# Shaping a nanobody against a DUF1330 domain-containing protein

The target is a small DUF1330 domain-containing protein. Its site is an alanine-rich helical surface bordered by charged residues, a neighbouring strand and part of another helix.

Target sequence: MPKGYWVAHVDVDDMEIYKRYIAANAAPFAEYGARFLVRGGGRQTPEGQARARTVVIEFPSYEAALACYDSPGYQAAKALRDPVSTGDLVIIEGYDG

Starting nanobody (VHH) sequence: EVQLVESGGGLVQPGGSLTLSCAASGFTFSIYIMAWYRQAPGKKRELVAGVSNEGYTFYMDSVKGRFTISRDNAKNSVYLQMNSLRAEDTAVYYCAAIDDEGRLRNYWGQGTLVTVSS

Folding the sequences together gives this model.
Amino acid sequence: MPKGYWVAHVDVDDMEIYKRYIAANAAPFAEYGARFLVRGGGRQTPEGQARARTVVIEFPSYEAALACYDSPGYQAAKALRDPVSTGDLVIIEGYDG
Amino acid sequence: EVQLVESGGGLVQPGGSLTLSCAASGFTFSIYIMAWYRQAPGKKRELVAGVSNEGYTFYMDSVKGRFTISRDNAKNSVYLQMNSLRAEDTAVYYCAAIDDEGRLRNYWGQGTLVTVSS
């Protein structure tokens, strides 16, 4: 069964407020089995453009990744980041190949 | 060997206040996010509030402005000050320790009952 993934590129306008989002998102991520694979690490952008911060989160399934996003806990956390960040978030099914 | 022990629950009238405490042992308290959850009869357990290992707090909308979470890493304890209590706050309150990287085990307390009633 393929895993599910969140892949995001984000610009953060206010790190103090964004850190409250980071604190708030831990509970819903834990509830849905999330594991960080990439969390704002060093990077290069050899082609194209990407917002400054890259995050990759693995979930046990695509359905778990979708359910986490829709959960009340995650939506409450998202409300904290919306005014202080701009990002692209893709929720995608993994490849078992 | 890991323990999270809640205390401070009880019967209180609407508009009243309570302070919940959670004493932790058996794990490295200072690296965990600490949170309070609650479960009302017949309902799903829900997040109430949390505080990061760096001290950043977050609250669900239903309790913002009424509840305050804090932690004391020297005493391995987390607290929930509950003010302006309402009947809908009646629940068993659970302390939880959450690893925000998904690598370590999360821990739960046994719960403390809060009843808000006339």

None of these binders has been made or tested, so all structures and binding effects are predictions. Residues are numbered sequentially along each chain, not by an antibody scheme. Each mutant is built from and compared with the reference, meaning the best design so far.

At the start, the binder's Ile33, Leu47, Ser52, Phe58 and Ile98 cover target Ala23, Ala24, Ala26 and Ala27. Around them, binder Tyr56 hydrogen-bonds to target Glu16, binder Tyr37 to target Glu31, and binder Asp100 pairs with target Arg39.

## CDR2 and CDR3, from the helix to the strand

Is predicted binding stronger or weaker with E54Q+D100K? Much weaker. In the reference, Glu54 in CDR2 only grazes target Lys19, while Asp100 in CDR3 makes a salt bridge and a backbone hydrogen bond with target Arg39. The mutant cannot be placed reliably on the target. Lysine would set a positive charge against the arginine, a plausible cause, but the effects of the two changes cannot be separated.

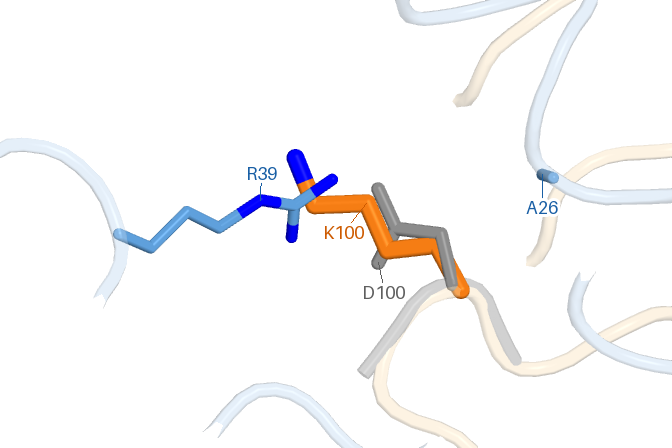
D100K near target Ala26 and Arg39, with the mutant laid onto the reference pose, the old side chain in gray, the new one in orange and target residues in blue. Here and below, any dashes link polar atoms that lie close in one sampled model; the text follows the consensus of the predictions, so the two can differ.

Is F58Y+D100W expected to bind worse than the reference? Yes, far worse. Phe58 in CDR2 rests on target Ala23 and Ala24, and tyrosine adds a hydroxyl near that nonpolar contact. Tryptophan removes the charge that pairs with target Arg39. No dependable pose emerges, and either change could be responsible.

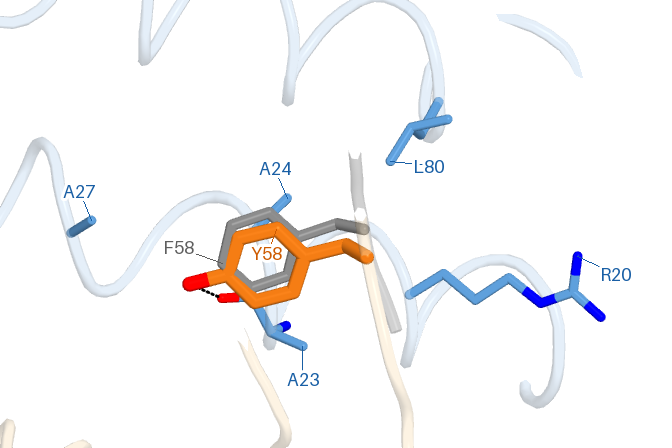
F58Y beside target Arg20, Ala23, Ala24, Ala27 and Leu80.

Is F58S+G102R bad news for binding? Yes, predicted binding suffers badly. Serine gives up the ring that covers target Ala23 and Ala24. Binder Gly102 lightly brushes target Ala34 and Arg35, so an arginine there would bring bulk and positive charge near another arginine. Both could hurt, but the mutant's position is too uncertain to show how.

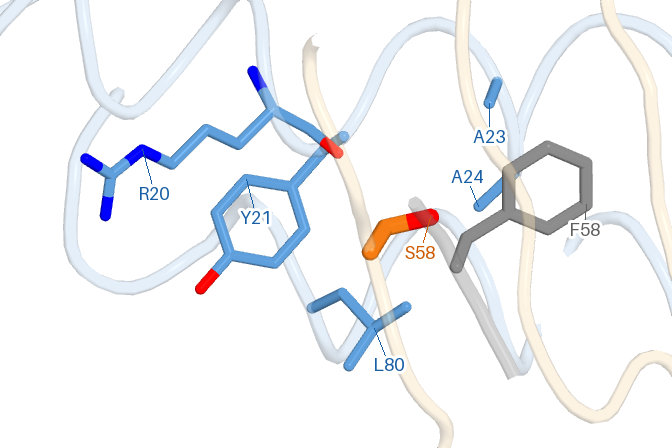
F58S with target Arg20, Tyr21, Ala23, Ala24 and Leu80.

How does D100N+G102P bind compared with the reference? More weakly, by prediction, and with no clear pose. Asparagine keeps roughly the shape of Asp100 but cannot form its salt bridge with target Arg39. Proline restricts the backbone where glycine was flexible, next to target Ala34 and Arg35. Lost charge, a stiffer loop or both may account for the drop.

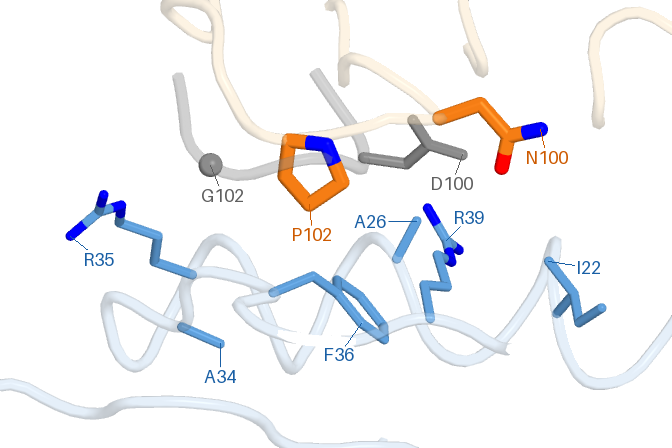
D100N+G102P among target Ile22, Ala26, Ala34, Arg35, Phe36 and Arg39.

What is the verdict on E101F: tighter, looser or the same? Much looser, as modelled. Binder Glu101 makes only glancing contact with target Arg35, Phe36 and Arg39, yet the phenylalanine mutant finds no convincing fit. Such light contacts do not explain so large a loss. An acid may simply suit the space near these arginines better than a large nonpolar ring.

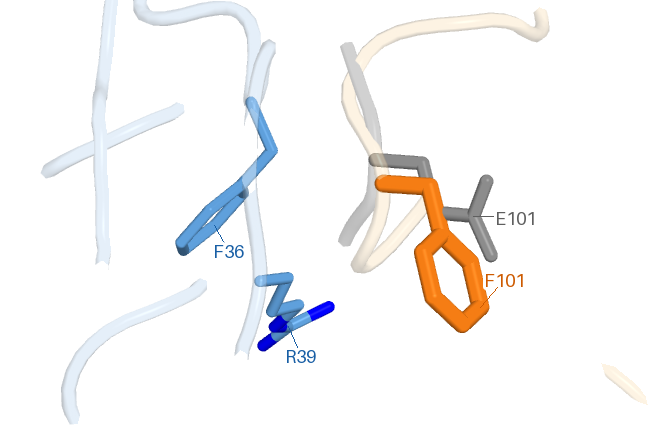
E101F next to target Phe36 and Arg39.

Is D100W alone likely to gain or lose affinity? It is likely to lose a great deal. Aspartate's salt bridge with target Arg39 is no longer possible, and no reliable pose remains. This mutant isolates position 100 and shows that tryptophan is damaging without F58Y. Together with the earlier mutants, it suggests that a compact, negatively charged side chain belongs here.

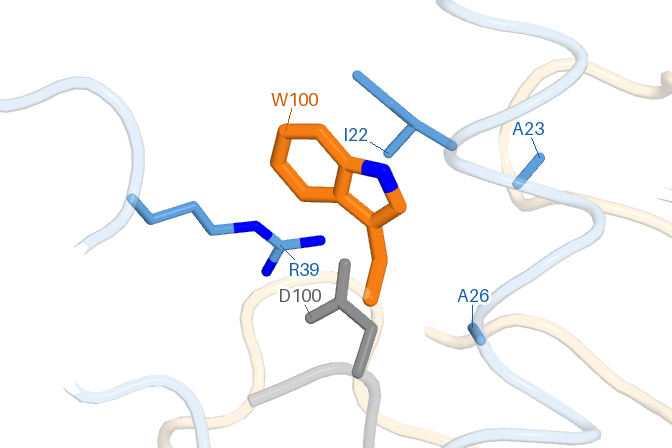
D100W with target Ile22, Ala23, Ala26 and Arg39.

## CDR1 and the middle of the helix

Stronger or weaker: which describes I33V? Stronger, in the prediction, and this mutant becomes the reference. Ile33 in CDR1 sits against target Ala26, and valine keeps that contact with one carbon fewer. The smaller branched side chain may let the binder settle more comfortably on the helix, though the unchanged contact cannot confirm this. In the new reference, binder Glu54 forms a salt bridge with target Lys19, and the backbones of binder Glu101 and target Phe36 share a hydrogen bond.

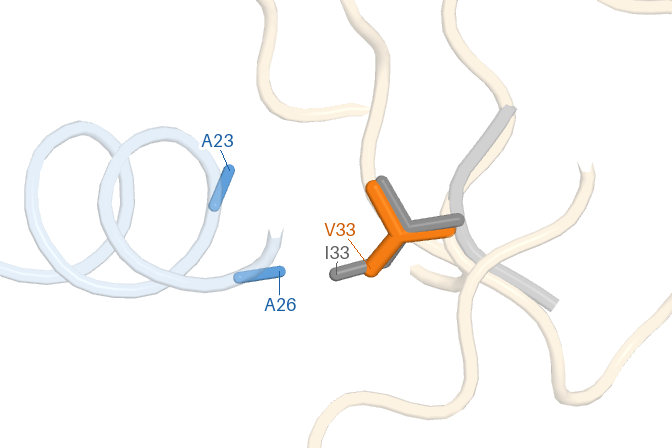
I33V facing target Ala23 and Ala26.

Does V33L+E101V bind worse than the new reference? Yes, it is predicted to. Leucine reaches target Ala23 as well as Ala26. Val101 keeps the backbone hydrogen bond with target Phe36 and leans on target Arg39. Meanwhile, binder Glu54 loses its salt bridge with target Lys19. Extra bulk at 33 or the missing acid at 101 could outweigh the added contacts, and this pair cannot tell us which.

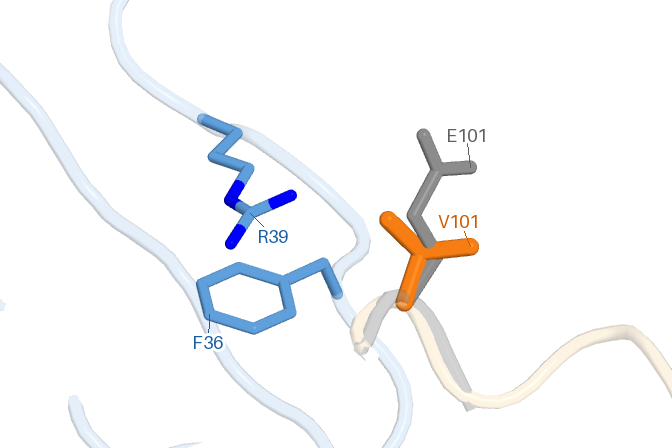
E101V beside target Phe36 and Arg39.

## The charged borders of the site

Does R105I spell trouble for binding? Yes, computed binding falls sharply. Arg105 in CDR3 has no consistent target contact, and isoleucine just skims target Ala30 and Glu31. The binder moves, however, losing the Glu54 salt bridge to target Lys19 and the hydrogen bonds from its Glu101 and Arg103 to the backbone of target Phe36. Arg105 may therefore matter indirectly, perhaps by supporting the shape of the loop.

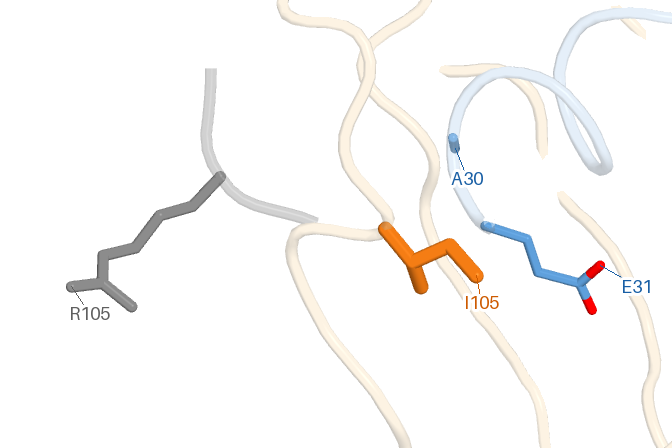
R105I near target Ala30 and Glu31, with the reference binder laid onto the mutant's pose.

How does E54D compare with the reference in binding? It is predicted to bind far more weakly. Glu54 pairs with target Lys19, whereas the aspartate mutant has no trustworthy pose. The charge is the same but the side chain is one carbon shorter, so reach or local loop geometry may be the problem. Even a conservative change can be costly.

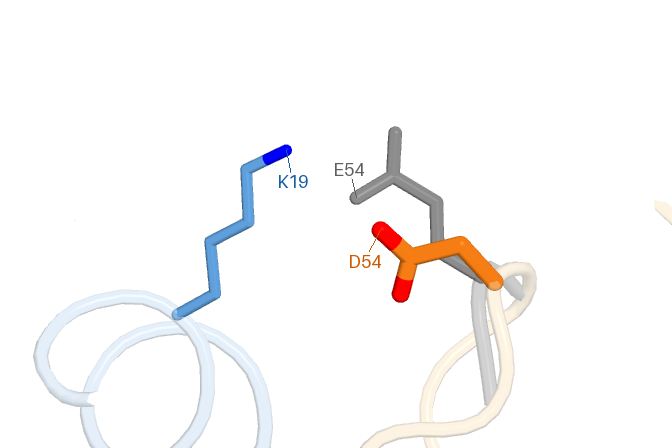
E54D and target Lys19, with the mutant laid onto the reference pose.

Is binding tighter, looser or the same with D100S+G102V? Far looser, by prediction. Serine cannot replace the Asp100 salt bridge to target Arg39, and valine adds a branched side chain where Gly102 scarcely meets target Ala34 and Arg35. The mutant's placement is unresolved. The result fits a need for the acid at 100, although neither change is isolated.

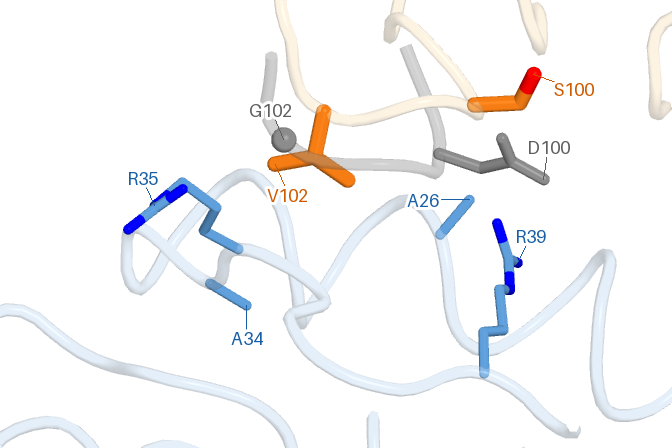
D100S+G102V with target Ala26, Ala34, Arg35 and Arg39.

## The nonpolar face and its neighbours

Should we expect I98T to gain or lose affinity? Expect a large loss. Ile98 in CDR3 lies on target Ala26 and Ala27, and threonine still touches both, but the binder shifts. Its Leu104 gains contact with target Ala26, Ala30 and Ala34, while its Val33, Leu47 and Ser52 come away from target Ala26, Ala27 and Ala23, respectively. A smaller, more polar residue seems less able to seat the binder on these methyl groups.

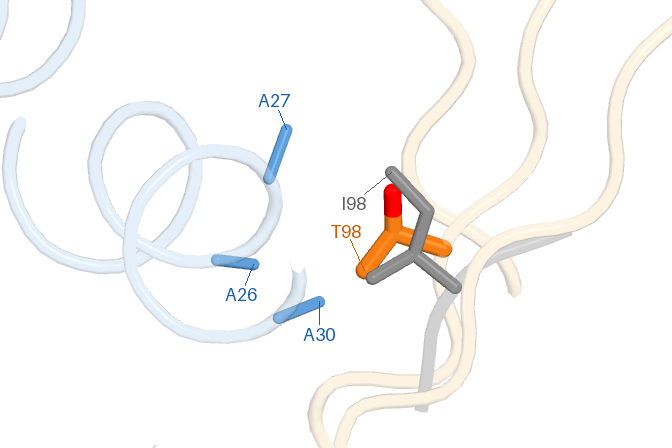
I98T against target Ala26, Ala27 and Ala30.

Which word fits the predicted binding of G102Y, stronger or weaker? Weaker. Glycine hardly reaches target Ala34 and Arg35, whereas tyrosine presses against target Phe29 and Phe36. Binder Met60 also gains contact with target Pro72 and Gly73, and binder Arg103 no longer sits near the like charge of target Arg35. Against that, the Glu54 salt bridge to target Lys19 and the Glu101 backbone bond to target Phe36 disappear. Making room for the ring may cost the loop more than the new packing returns.

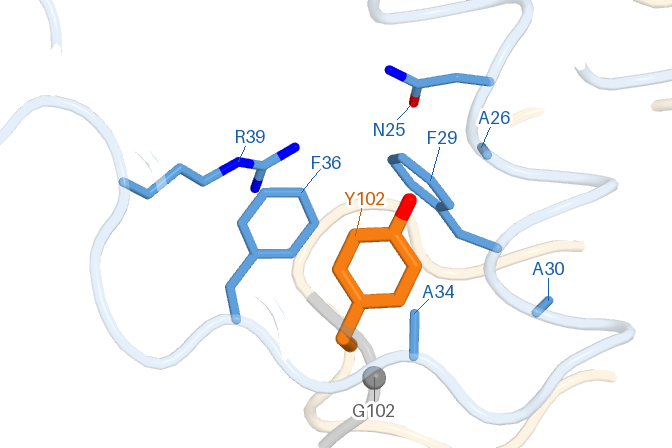
G102Y among target Asn25, Ala26, Phe29, Ala30, Ala34, Phe36 and Arg39.

Is F58I a worse binder than the reference? Yes, much worse as computed. Phe58 covers target Ala23 and Ala24, and with isoleucine no well-defined complex emerges. Both side chains are hydrophobic, so that property alone appears insufficient. A broad, flat ring probably covers the shallow alanine surface better than a branched chain.

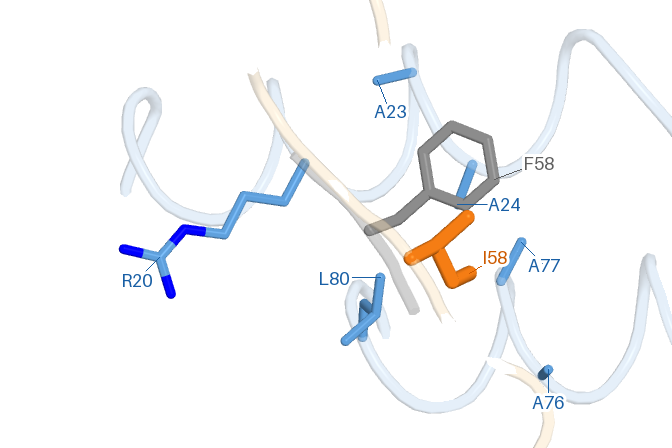
F58I with target Arg20, Ala23, Ala24, Ala76, Ala77 and Leu80.

Is S52N+N106M bad news for binding? No, predicted binding rises, and both changes join I33V in the reference. Asn52 in CDR2 touches target Ala23, as serine did. Asn106 in CDR3 only grazed target Ala30, but methionine lies against both Ala30 and Glu31. Binder Tyr37 recovers the hydrogen bond to target Glu31 seen in the starting design, and binder Met60 gains target Pro72 and Gly73.

There are losses too: binder Glu54 gives up its salt bridge with target Lys19, binder Tyr56 its packing against target Glu16, and binder Glu101 its backbone bond with target Phe36. These contacts therefore appear dispensable here. Methionine's longer nonpolar reach is an attractive explanation for the gain, but neither change is tried alone.

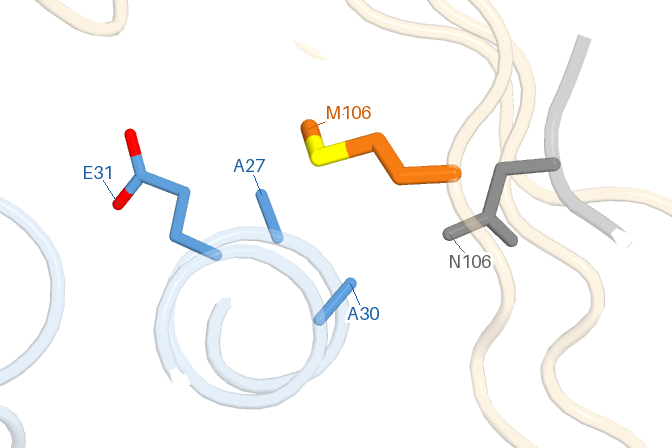
N106M beside target Ala27, Ala30 and Glu31.

How does V33Y bind relative to this reference? More weakly, as modelled. Valine touches target Ala26. Tyrosine keeps that contact, adds target Ala23 and hydrogen-bonds to its backbone, while binder Gly102 gains a backbone bond with target Phe36. However, binder Phe58 leaves target Ala23 and picks up Ala76 and Leu80, and binder Ile98 loses target Ala26. The large ring seems to displace its neighbours, consistent with valine's advantage over isoleucine.

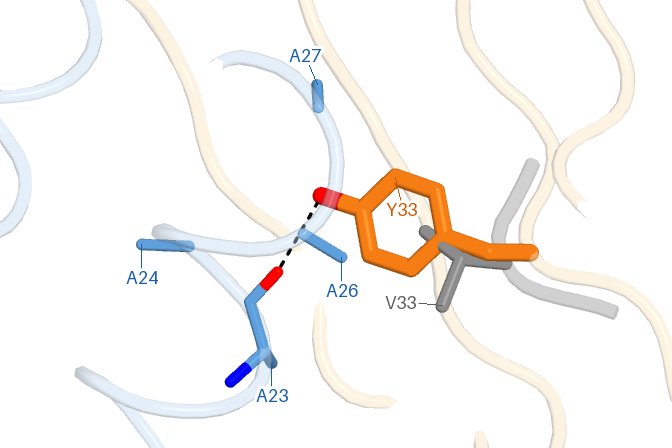
V33Y facing target Ala23, Ala24, Ala26 and Ala27.

What is the call on G102W: tighter, looser or unchanged? Looser, in the prediction. Gly102 now brushes target Arg35 and Phe36, and tryptophan forms a backbone-to-backbone hydrogen bond with that Phe36. Binder Leu104 gains contact with target Ala26, but binder Tyr37 loses its hydrogen bond to target Glu31. As with tyrosine at 102, a local gain appears to be paid for elsewhere.

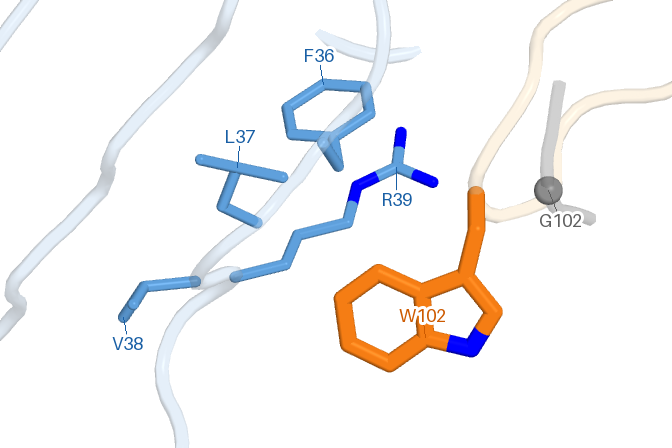
G102W alongside target Phe36, Leu37, Val38 and Arg39.

## The whole interface

The best design is I33V+S52N+N106M. It is predicted to bind far better than the starting nanobody, with moderate confidence in the modelled interface.

Final sequence: EVQLVESGGGLVQPGGSLTLSCAASGFTFSIYVMAWYRQAPGKKRELVAGVNNEGYTFYMDSVKGRFTISRDNAKNSVYLQMNSLRAEDTAVYYCAAIDDEGRLRMYWGQGTLVTVSS

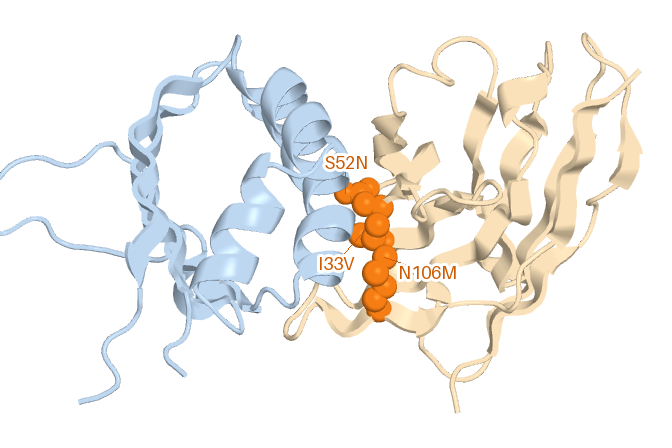
The final complex, with the target in pale blue, the binder in pale orange and the side chains of I33V+S52N+N106M as orange spheres.

The predictions favor a close, mostly nonpolar cover for the target's alanine-rich helix. On the binder, that means a small valine at 33, a flat phenylalanine at 58 and a hydrophobic isoleucine at 98. Leu47 supports them on target Ala27, Leu104 meets target Phe29, Ala30, Ala34 and Phe36, and Met60 reaches target Pro72, Gly73 and Ala76. Binder Asn52 and Met106 are favored as a pair.

Around that cover, they favor Asp100 opposite target Arg39, with Tyr37 and Tyr56 hydrogen-bonding to target Glu31 and Glu16, respectively. Binder Glu54, Glu101, Gly102 and Arg105 are best kept, although none is a main contact in the final model.

They argue against removing the acid at 100, enlarging 33, replacing the ring at 58 with a smaller side chain, making 98 polar or putting a bulky residue at 102. Several mutants add contacts and still lose predicted affinity, so each new contact should be weighed against what it displaces.